The target is a bacterial rubrerythrin diiron-binding domain-containing protein.

Target sequence: MNKDEKLEALNLALTNEKKEKEFYLMHAGRTKNKIGKDMFLSIAADEDVHYSKLLELYGKLEERGKWPEDFEATMSSSKLGVIIDRVINEAANSGEVDAEDERAVEIAIDFEREAEDFYKKLAGKAENESERDFFDMLASFEREHRLSLEDTLDYFRDPQEWLERKGGRHLDGA

Starting minibinder sequence: NRLKKLTKEQRELALELLQEEYNETVEEFAEEFAEDYDAEDEEAFQETLEEYDEFVKEINEFRQAILSA

Here is the predicted structure of the unmutated complex.
Amino acid sequence: MNKDEKLEALNLALTNEKKEKEFYLMHAGRTKNKIGKDMFLSIAADEDVHYSKLLELYGKLEERGKWPEDFEATMSSSKLGVIIDRVINEAANSGEVDAEDERAVEIAIDFEREAEDFYKKLAGKAENESERDFFDMLASFEREHRLSLEDTLDYFRDPQEWLERKGGRHLDGA
Amino acid sequence: NRLKKLTKEQRELALELLQEEYNETVEEFAEEFAEDYDAEDEEAFQETLEEYDEFVKEINEFRQAILSA
Repeated sequence: MNKDEKLEALNLALTNEKKEKEFYLMHAGRTKNKIGKDMFLSIAADEDVHYSKLLELYGKLEERGKWPEDFEATMSSSKLGVIIDRVINEAANSGEVDAEDERAVEIAIDFEREAEDFYKKLAGKAENESERDFFDMLASFEREHRLSLEDTLDYFRDPQEWLERKGGRHLDGA
Repeated sequence: NRLKKLTKEQRELALELLQEEYNETVEEFAEEFAEDYDAEDEEAFQETLEEYDEFVKEINEFRQAILSA
């Protein structure tokens, strides 16, 4: 990709990260389920980190016309798995889940999948290893978001089946 | 004035208190986002988002100051 194509891709990435953050913050405010609320807030915090890093990259690329050699690509990520594991320890008191909560997670899974695919495509078009590694890292973060949301949806839809699967018991008569 | 140099225990307490403030304030912002959305008030939603973004920036600056002290 030339400079202008890269800047357009980064601008689209920035727009998408901002829209995802808005979605997560709004549903964190609406949900009465503690697991869902903590999941939405944690993912929104990750989107803040992604946005800040993408904005830094956009500015350096725009100024220099090429991938910045001094760009530090590393980012921290939320520990989303810990949030769901809390269900095993707090099963009876996470709060109500309604149809709006399930639909929000379904929508989130879809746009996290689209974000994962978008960053994979950018990694595939990368001109150097540093560029590819950065977009591969973003794709892996969006994949972690999607997998954690998929697990949350399973819990929302059938908590008992979810607990049996996560509890580590083997069902002999099945 | 300048930040006083912190002991390890003081740094850990300051980070804990900052995290508590962040968690409480983010929950308040989340409620405002939901209210703005339910009211279909796009201008209010964007104003809340600007305030949220400024808050996150301030928290990160304080966190770095504590870590550097």

All structures and binding changes here are computed, not measured, and reflect how a predictive model rates each variant's interface.

What does Q46N do in the binder's second helix? The variant ranks about level with the starting design, which remains the current lead. Neither glutamine nor the shorter asparagine makes steady contact with the target, so there is little to gain or lose.

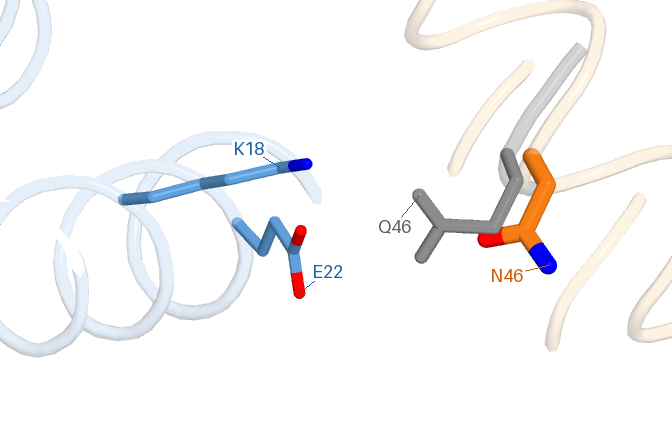
Q46N near target Lys18 and Glu22, with the old side chain in gray, the new one in orange and target residues in blue. Throughout, dashed lines are the polar contacts of just the one model drawn; the discussion ignores those that don't recur across predictions.

How does E27D, in the first helix, compare? It scores about the same and is set aside. Binder Glu27 only grazes target Leu41, while aspartate forms a salt bridge with target Lys37. Exposed charge pairs compete with water, which may explain why this one adds nothing discernible.

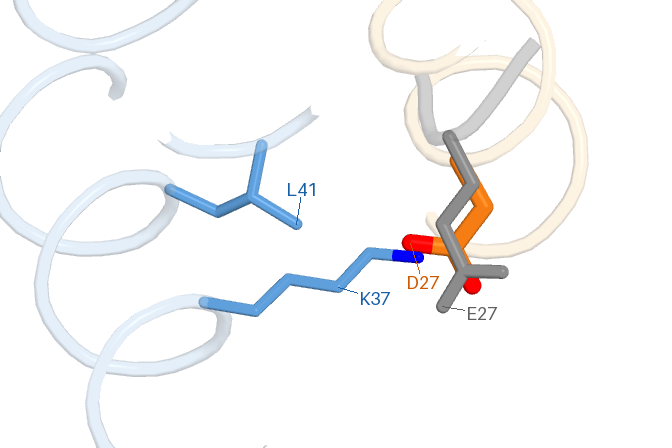
E27D with target Lys37 and Leu41.

What happens when A34G and Y52E are combined? The pair ranks lower and is dropped. In the current lead, binder Ala34 rests against target Gly29 and Arg30, while Tyr52 lies against target Lys21, Leu25 and Asp48 and hydrogen-bonds to that aspartate. The variant cannot be placed reliably. Lost packing or repulsion from Asp48 could contribute, but this round cannot separate the mutations.

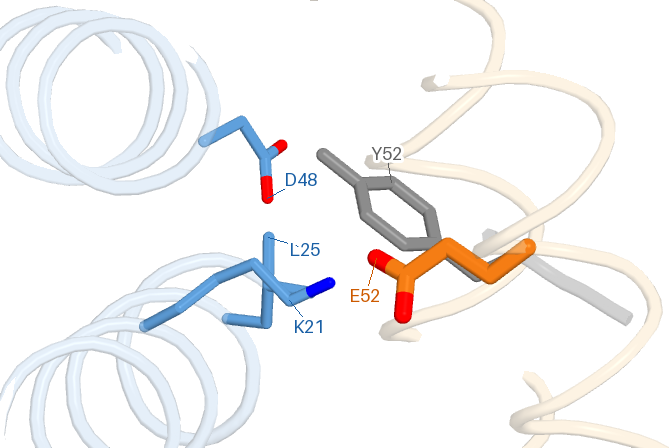
Y52E with target Lys21, Leu25 and Asp48.

How does N23M in the first helix fare? It is predicted to bind better and becomes the current lead. The asparagine had no lasting contact, whereas methionine reaches target Leu41 and Ala45, a nonpolar patch that plausibly suits its flexible, oily side chain. Binder Glu27 also settles against Leu41, and binder Tyr22 and Asn60 gain hydrogen bonds to target Asp48 and Ser52, respectively.

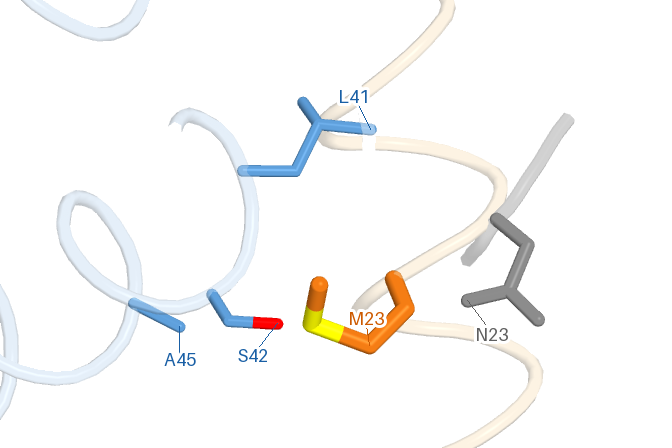
N23M with target Leu41, Ser42 and Ala45.

What comes of E27I together with V56T? The variant scores far below the current lead and is discarded. Binder Glu27 had leaned on target Leu41, and Val56 on target Asp48. One mutation removes a charge and the other adds a hydroxyl, but with no dependable modelled arrangement, the cause stays open.

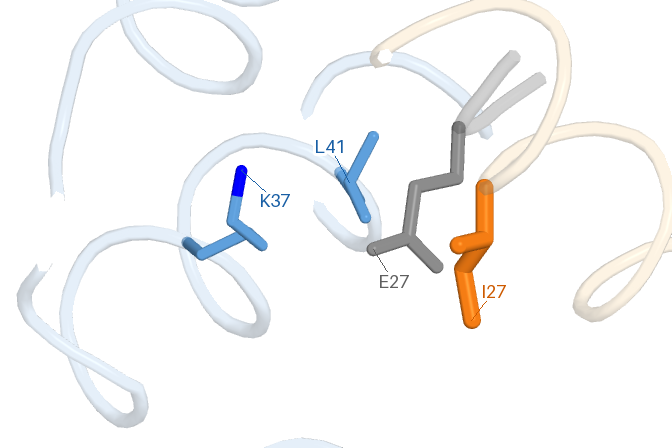
E27I with target Lys37 and Leu41.

What is the effect of V26I in the first helix? It is computed to be favorable and is carried forward. Valine only brushed target Leu25 and Leu41. Isoleucine, one carbon larger, fits against Leu41, probably closing a small gap in the nonpolar interface.

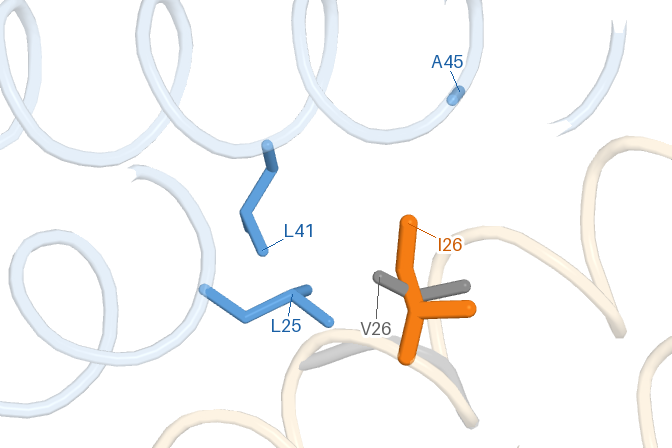
V26I with target Leu25, Leu41 and Ala45.

Where does E31N rank? It comes out about even with the current lead and is not kept. Binder Glu31 skims target Gly29, and asparagine skims both Gly29 and Lys37. Such glancing contact suggests that the charge matters little here.

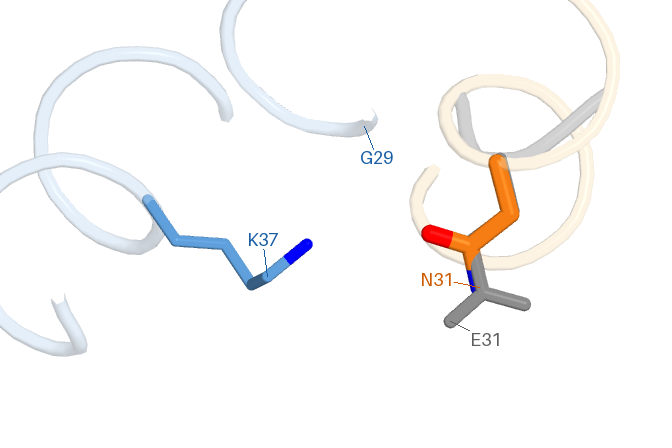
E31N with target Gly29 and Lys37.

How do E35D and Y52A perform together? They rank far lower, so the current lead stays. Binder Glu35 had no steady partner, while Tyr52 spanned target Lys21, Leu25 and Asp48. Losing its ring and hydroxyl is the likelier cause, though the mutations are not separated and the predicted placement is unreliable.

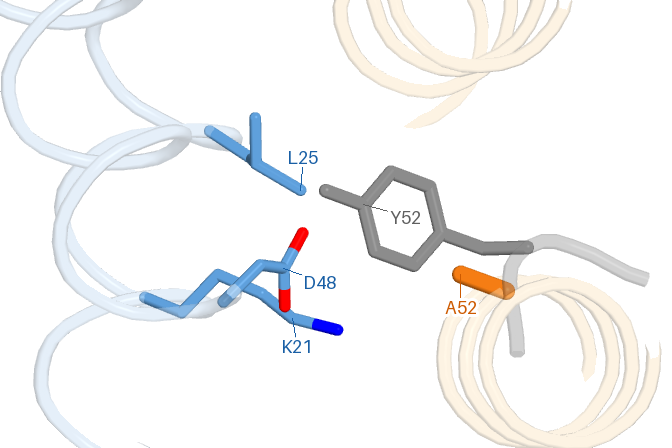
Y52A with target Lys21, Leu25 and Asp48.

What about pairing I26M with A34L? The variant is predicted to bind worse and is dropped. Methionine keeps the isoleucine's contact with target Leu41 and extends to Ala44 and Ala45. Leucine meets target Gly29 and Arg30, as alanine did. The contacts do not explain the decline, and touching more residues need not mean fitting better.

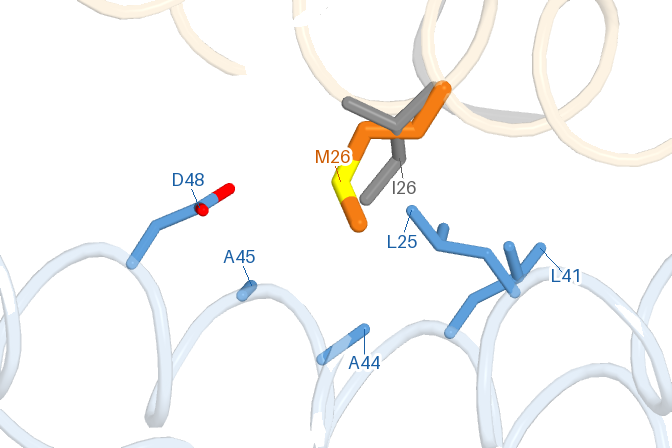
I26M with target Leu25, Leu41, Ala44, Ala45 and Asp48.

What does Y52G do on its own? It is computed to be strongly unfavorable and is rejected. Glycine gives up the tyrosine's packing against target Lys21, Leu25 and Asp48, along with the hydrogen bond, and may also loosen the helix. A new salt bridge from binder Glu27 to target Lys37 does not compensate.

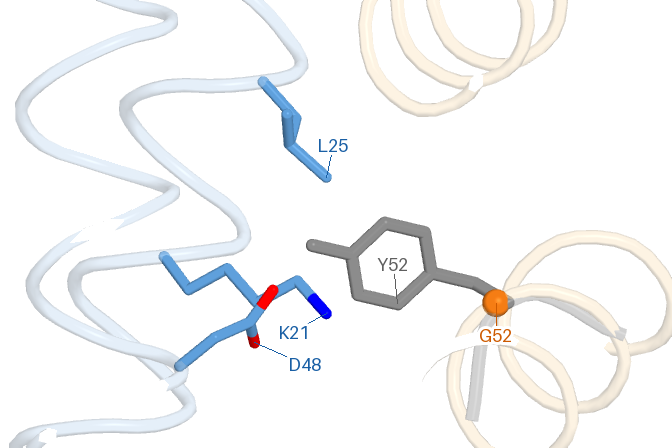
Y52G with target Lys21, Leu25 and Asp48.

How does Y52I compare with the current lead? It scores far below and is not adopted. Of the tyrosine's target partners, isoleucine retains only Leu25. Binder Ile26 also loses its packing on target Leu41, and Asn60 its hydrogen bond to target Ser52. Hydrophobicity alone seems insufficient without the ring's reach and the hydroxyl.

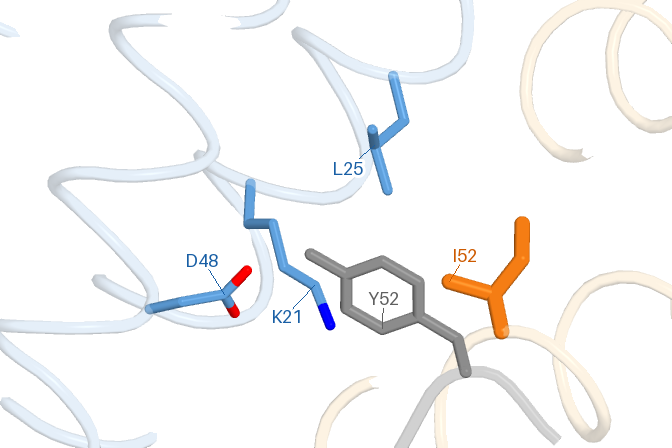
Y52I with target Lys21, Leu25 and Asp48.

What follows from L49S and V56G, both in the second helix? Together they rank higher, giving a new current lead. Leucine had pressed against target Glu22, whereas serine hydrogen-bonds to both Lys18 and Glu22, charged residues that plausibly prefer a polar partner. Glycine gives up the valine's contact with target Asp48, against which binder Tyr22 now packs. Binder Ile26 gains packing on target Leu25 and Glu27 pairs with target Lys37, while Asp53 loses its salt bridge to target Lys21. Neither mutation can be credited alone.

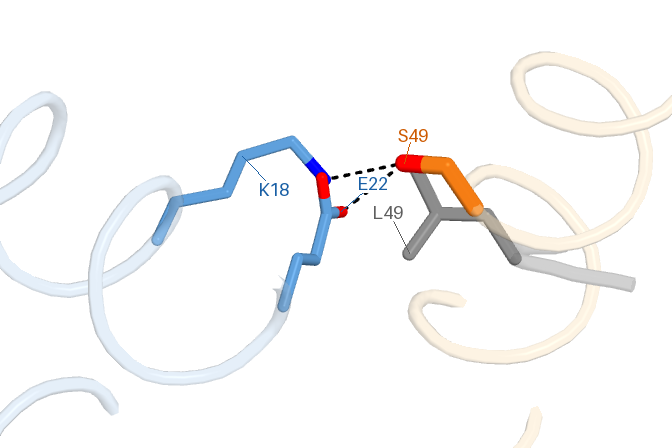
L49S with target Lys18 and Glu22.

How does F33L fare alongside F45Y? The pair is predicted to bind far worse and is discarded. Binder Phe33, in the first helix, covers target Glu22, Leu25 and Met26, and leucine loses Glu22. Position 45 only grazes Glu22 and Met26 with either ring. Binder Ile26 slips off target Leu25 and Ser49 loses its bond to target Lys18, although Asp53 regains target Lys21. The contacts point toward position 33 without isolating it.

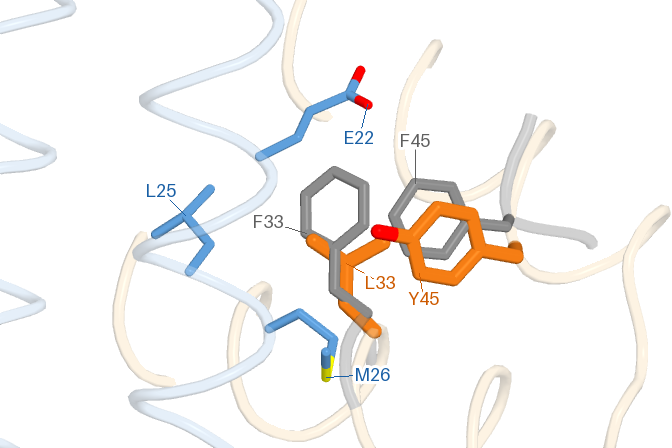
F33L and F45Y with target Glu22, Leu25 and Met26.

What happens with F33H and Y52H? The variant ranks far lower, leaving the current lead in place. Binder His33 keeps target Leu25 and Met26 but loses Glu22. His52 keeps target Lys21 and the hydrogen bond to Asp48 but loses Leu25. Among other shifts, binder Ser49 lets go of target Lys18. Smaller, more polar rings may cover this surface poorly, though each mutation's share is unknown.

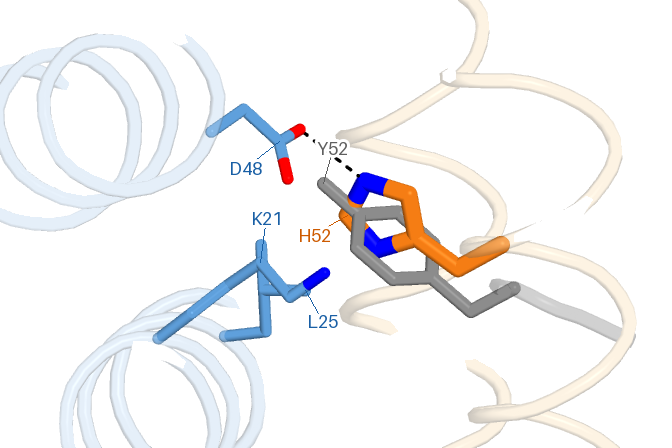
Y52H with target Lys21, Leu25 and Asp48.

What does A34G do by itself? It scores far below the current lead and is dropped. Alanine sat snugly against target Gly29 and Arg30, whereas glycine only skims them and Met26. Binder Met23 loses its packing on target Leu41, and Tyr52 its packing on target Asp48, although Tyr37 gains a hydrogen bond to target Glu100. The methyl group probably both fills space and steadies the helix.

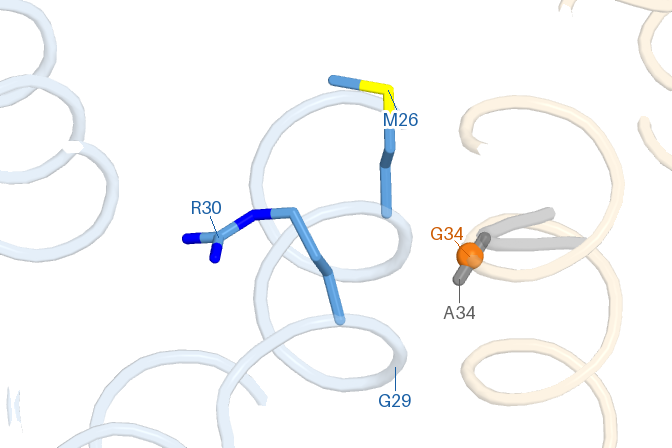
A34G with target Met26, Gly29 and Arg30.

What is the result of F33L alone? It is computed to be strongly unfavorable and is not kept. Leucine still meets target Leu25 and Met26 but misses Glu22, and binder Ile26 again loses target Leu25. This mutation can thus cause a large drop without F45Y, suggesting that the broad, flat ring matters.

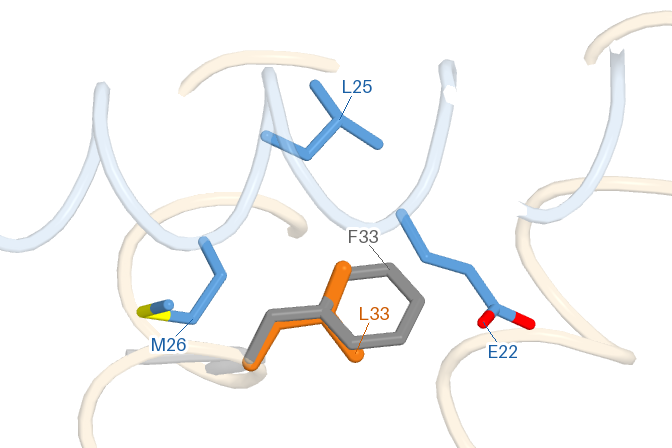
F33L with target Glu22, Leu25 and Met26.

How do Y22F and F33K fare together? They are predicted to bind far worse and are rejected. Binder Tyr22 lay against target Ala45 and Asp48, giving the latter a hydrogen bond that phenylalanine cannot make. Lysine puts a charge where Phe33 covered the nonpolar target residues Leu25 and Met26. Either change could hurt, and the modelled placement is too uncertain to say more.

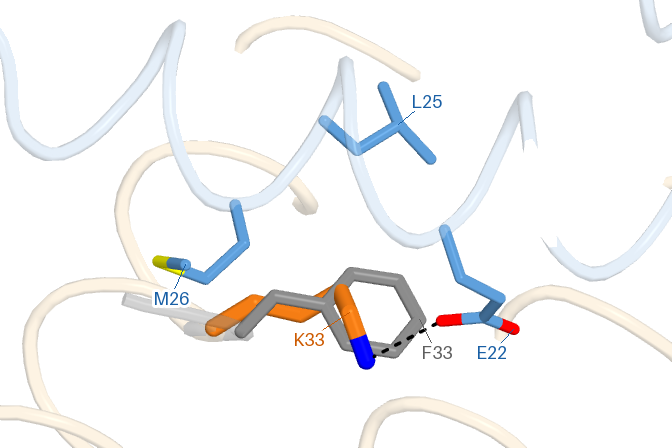
F33K with target Glu22, Leu25 and Met26.

The best design overall carries N23M, V26I, L49S and V56G. It ranks far higher than the starting design, and its interface is predicted with confidence.

Its sequence: NRLKKLTKEQRELALELLQEEYMETIEEFAEEFAEDYDAEDEEAFQETSEEYDEFGKEINEFRQAILSA

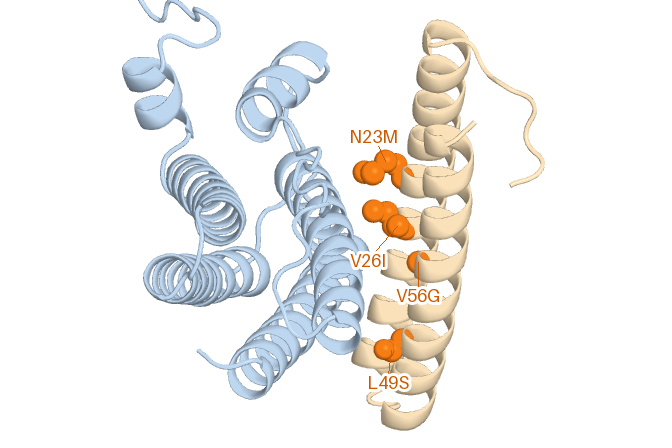
The whole final complex, with the target in pale blue, the binder in pale orange and the side chains that differ from the start as orange spheres.

The predictions favor a binder that covers the target's nonpolar patches closely and meets the neighboring charges with polar groups. Binder Phe33 supplies a broad ring over target Glu22, Leu25 and Met26, and Tyr52 combines packing on target Lys21 and Leu25 with a hydrogen bond to Asp48. Binder Met23 and Ile26 provide nonpolar bulk at target Leu41, while the small Ala34 fits against target Gly29 and Arg30.

Around this core, the predictions favor binder Ser49 facing target Lys18 and Glu22, though it was tested only with Gly56. Binder Tyr22 also bonds to target Asp48, but its contribution was never isolated. Conservative polar swaps at binder positions 27, 31 and 46 make little computed difference. The predictions argue against shrinking the rings at 33 and 52, stripping position 34 to glycine, or counting on an extra salt bridge to replace lost packing.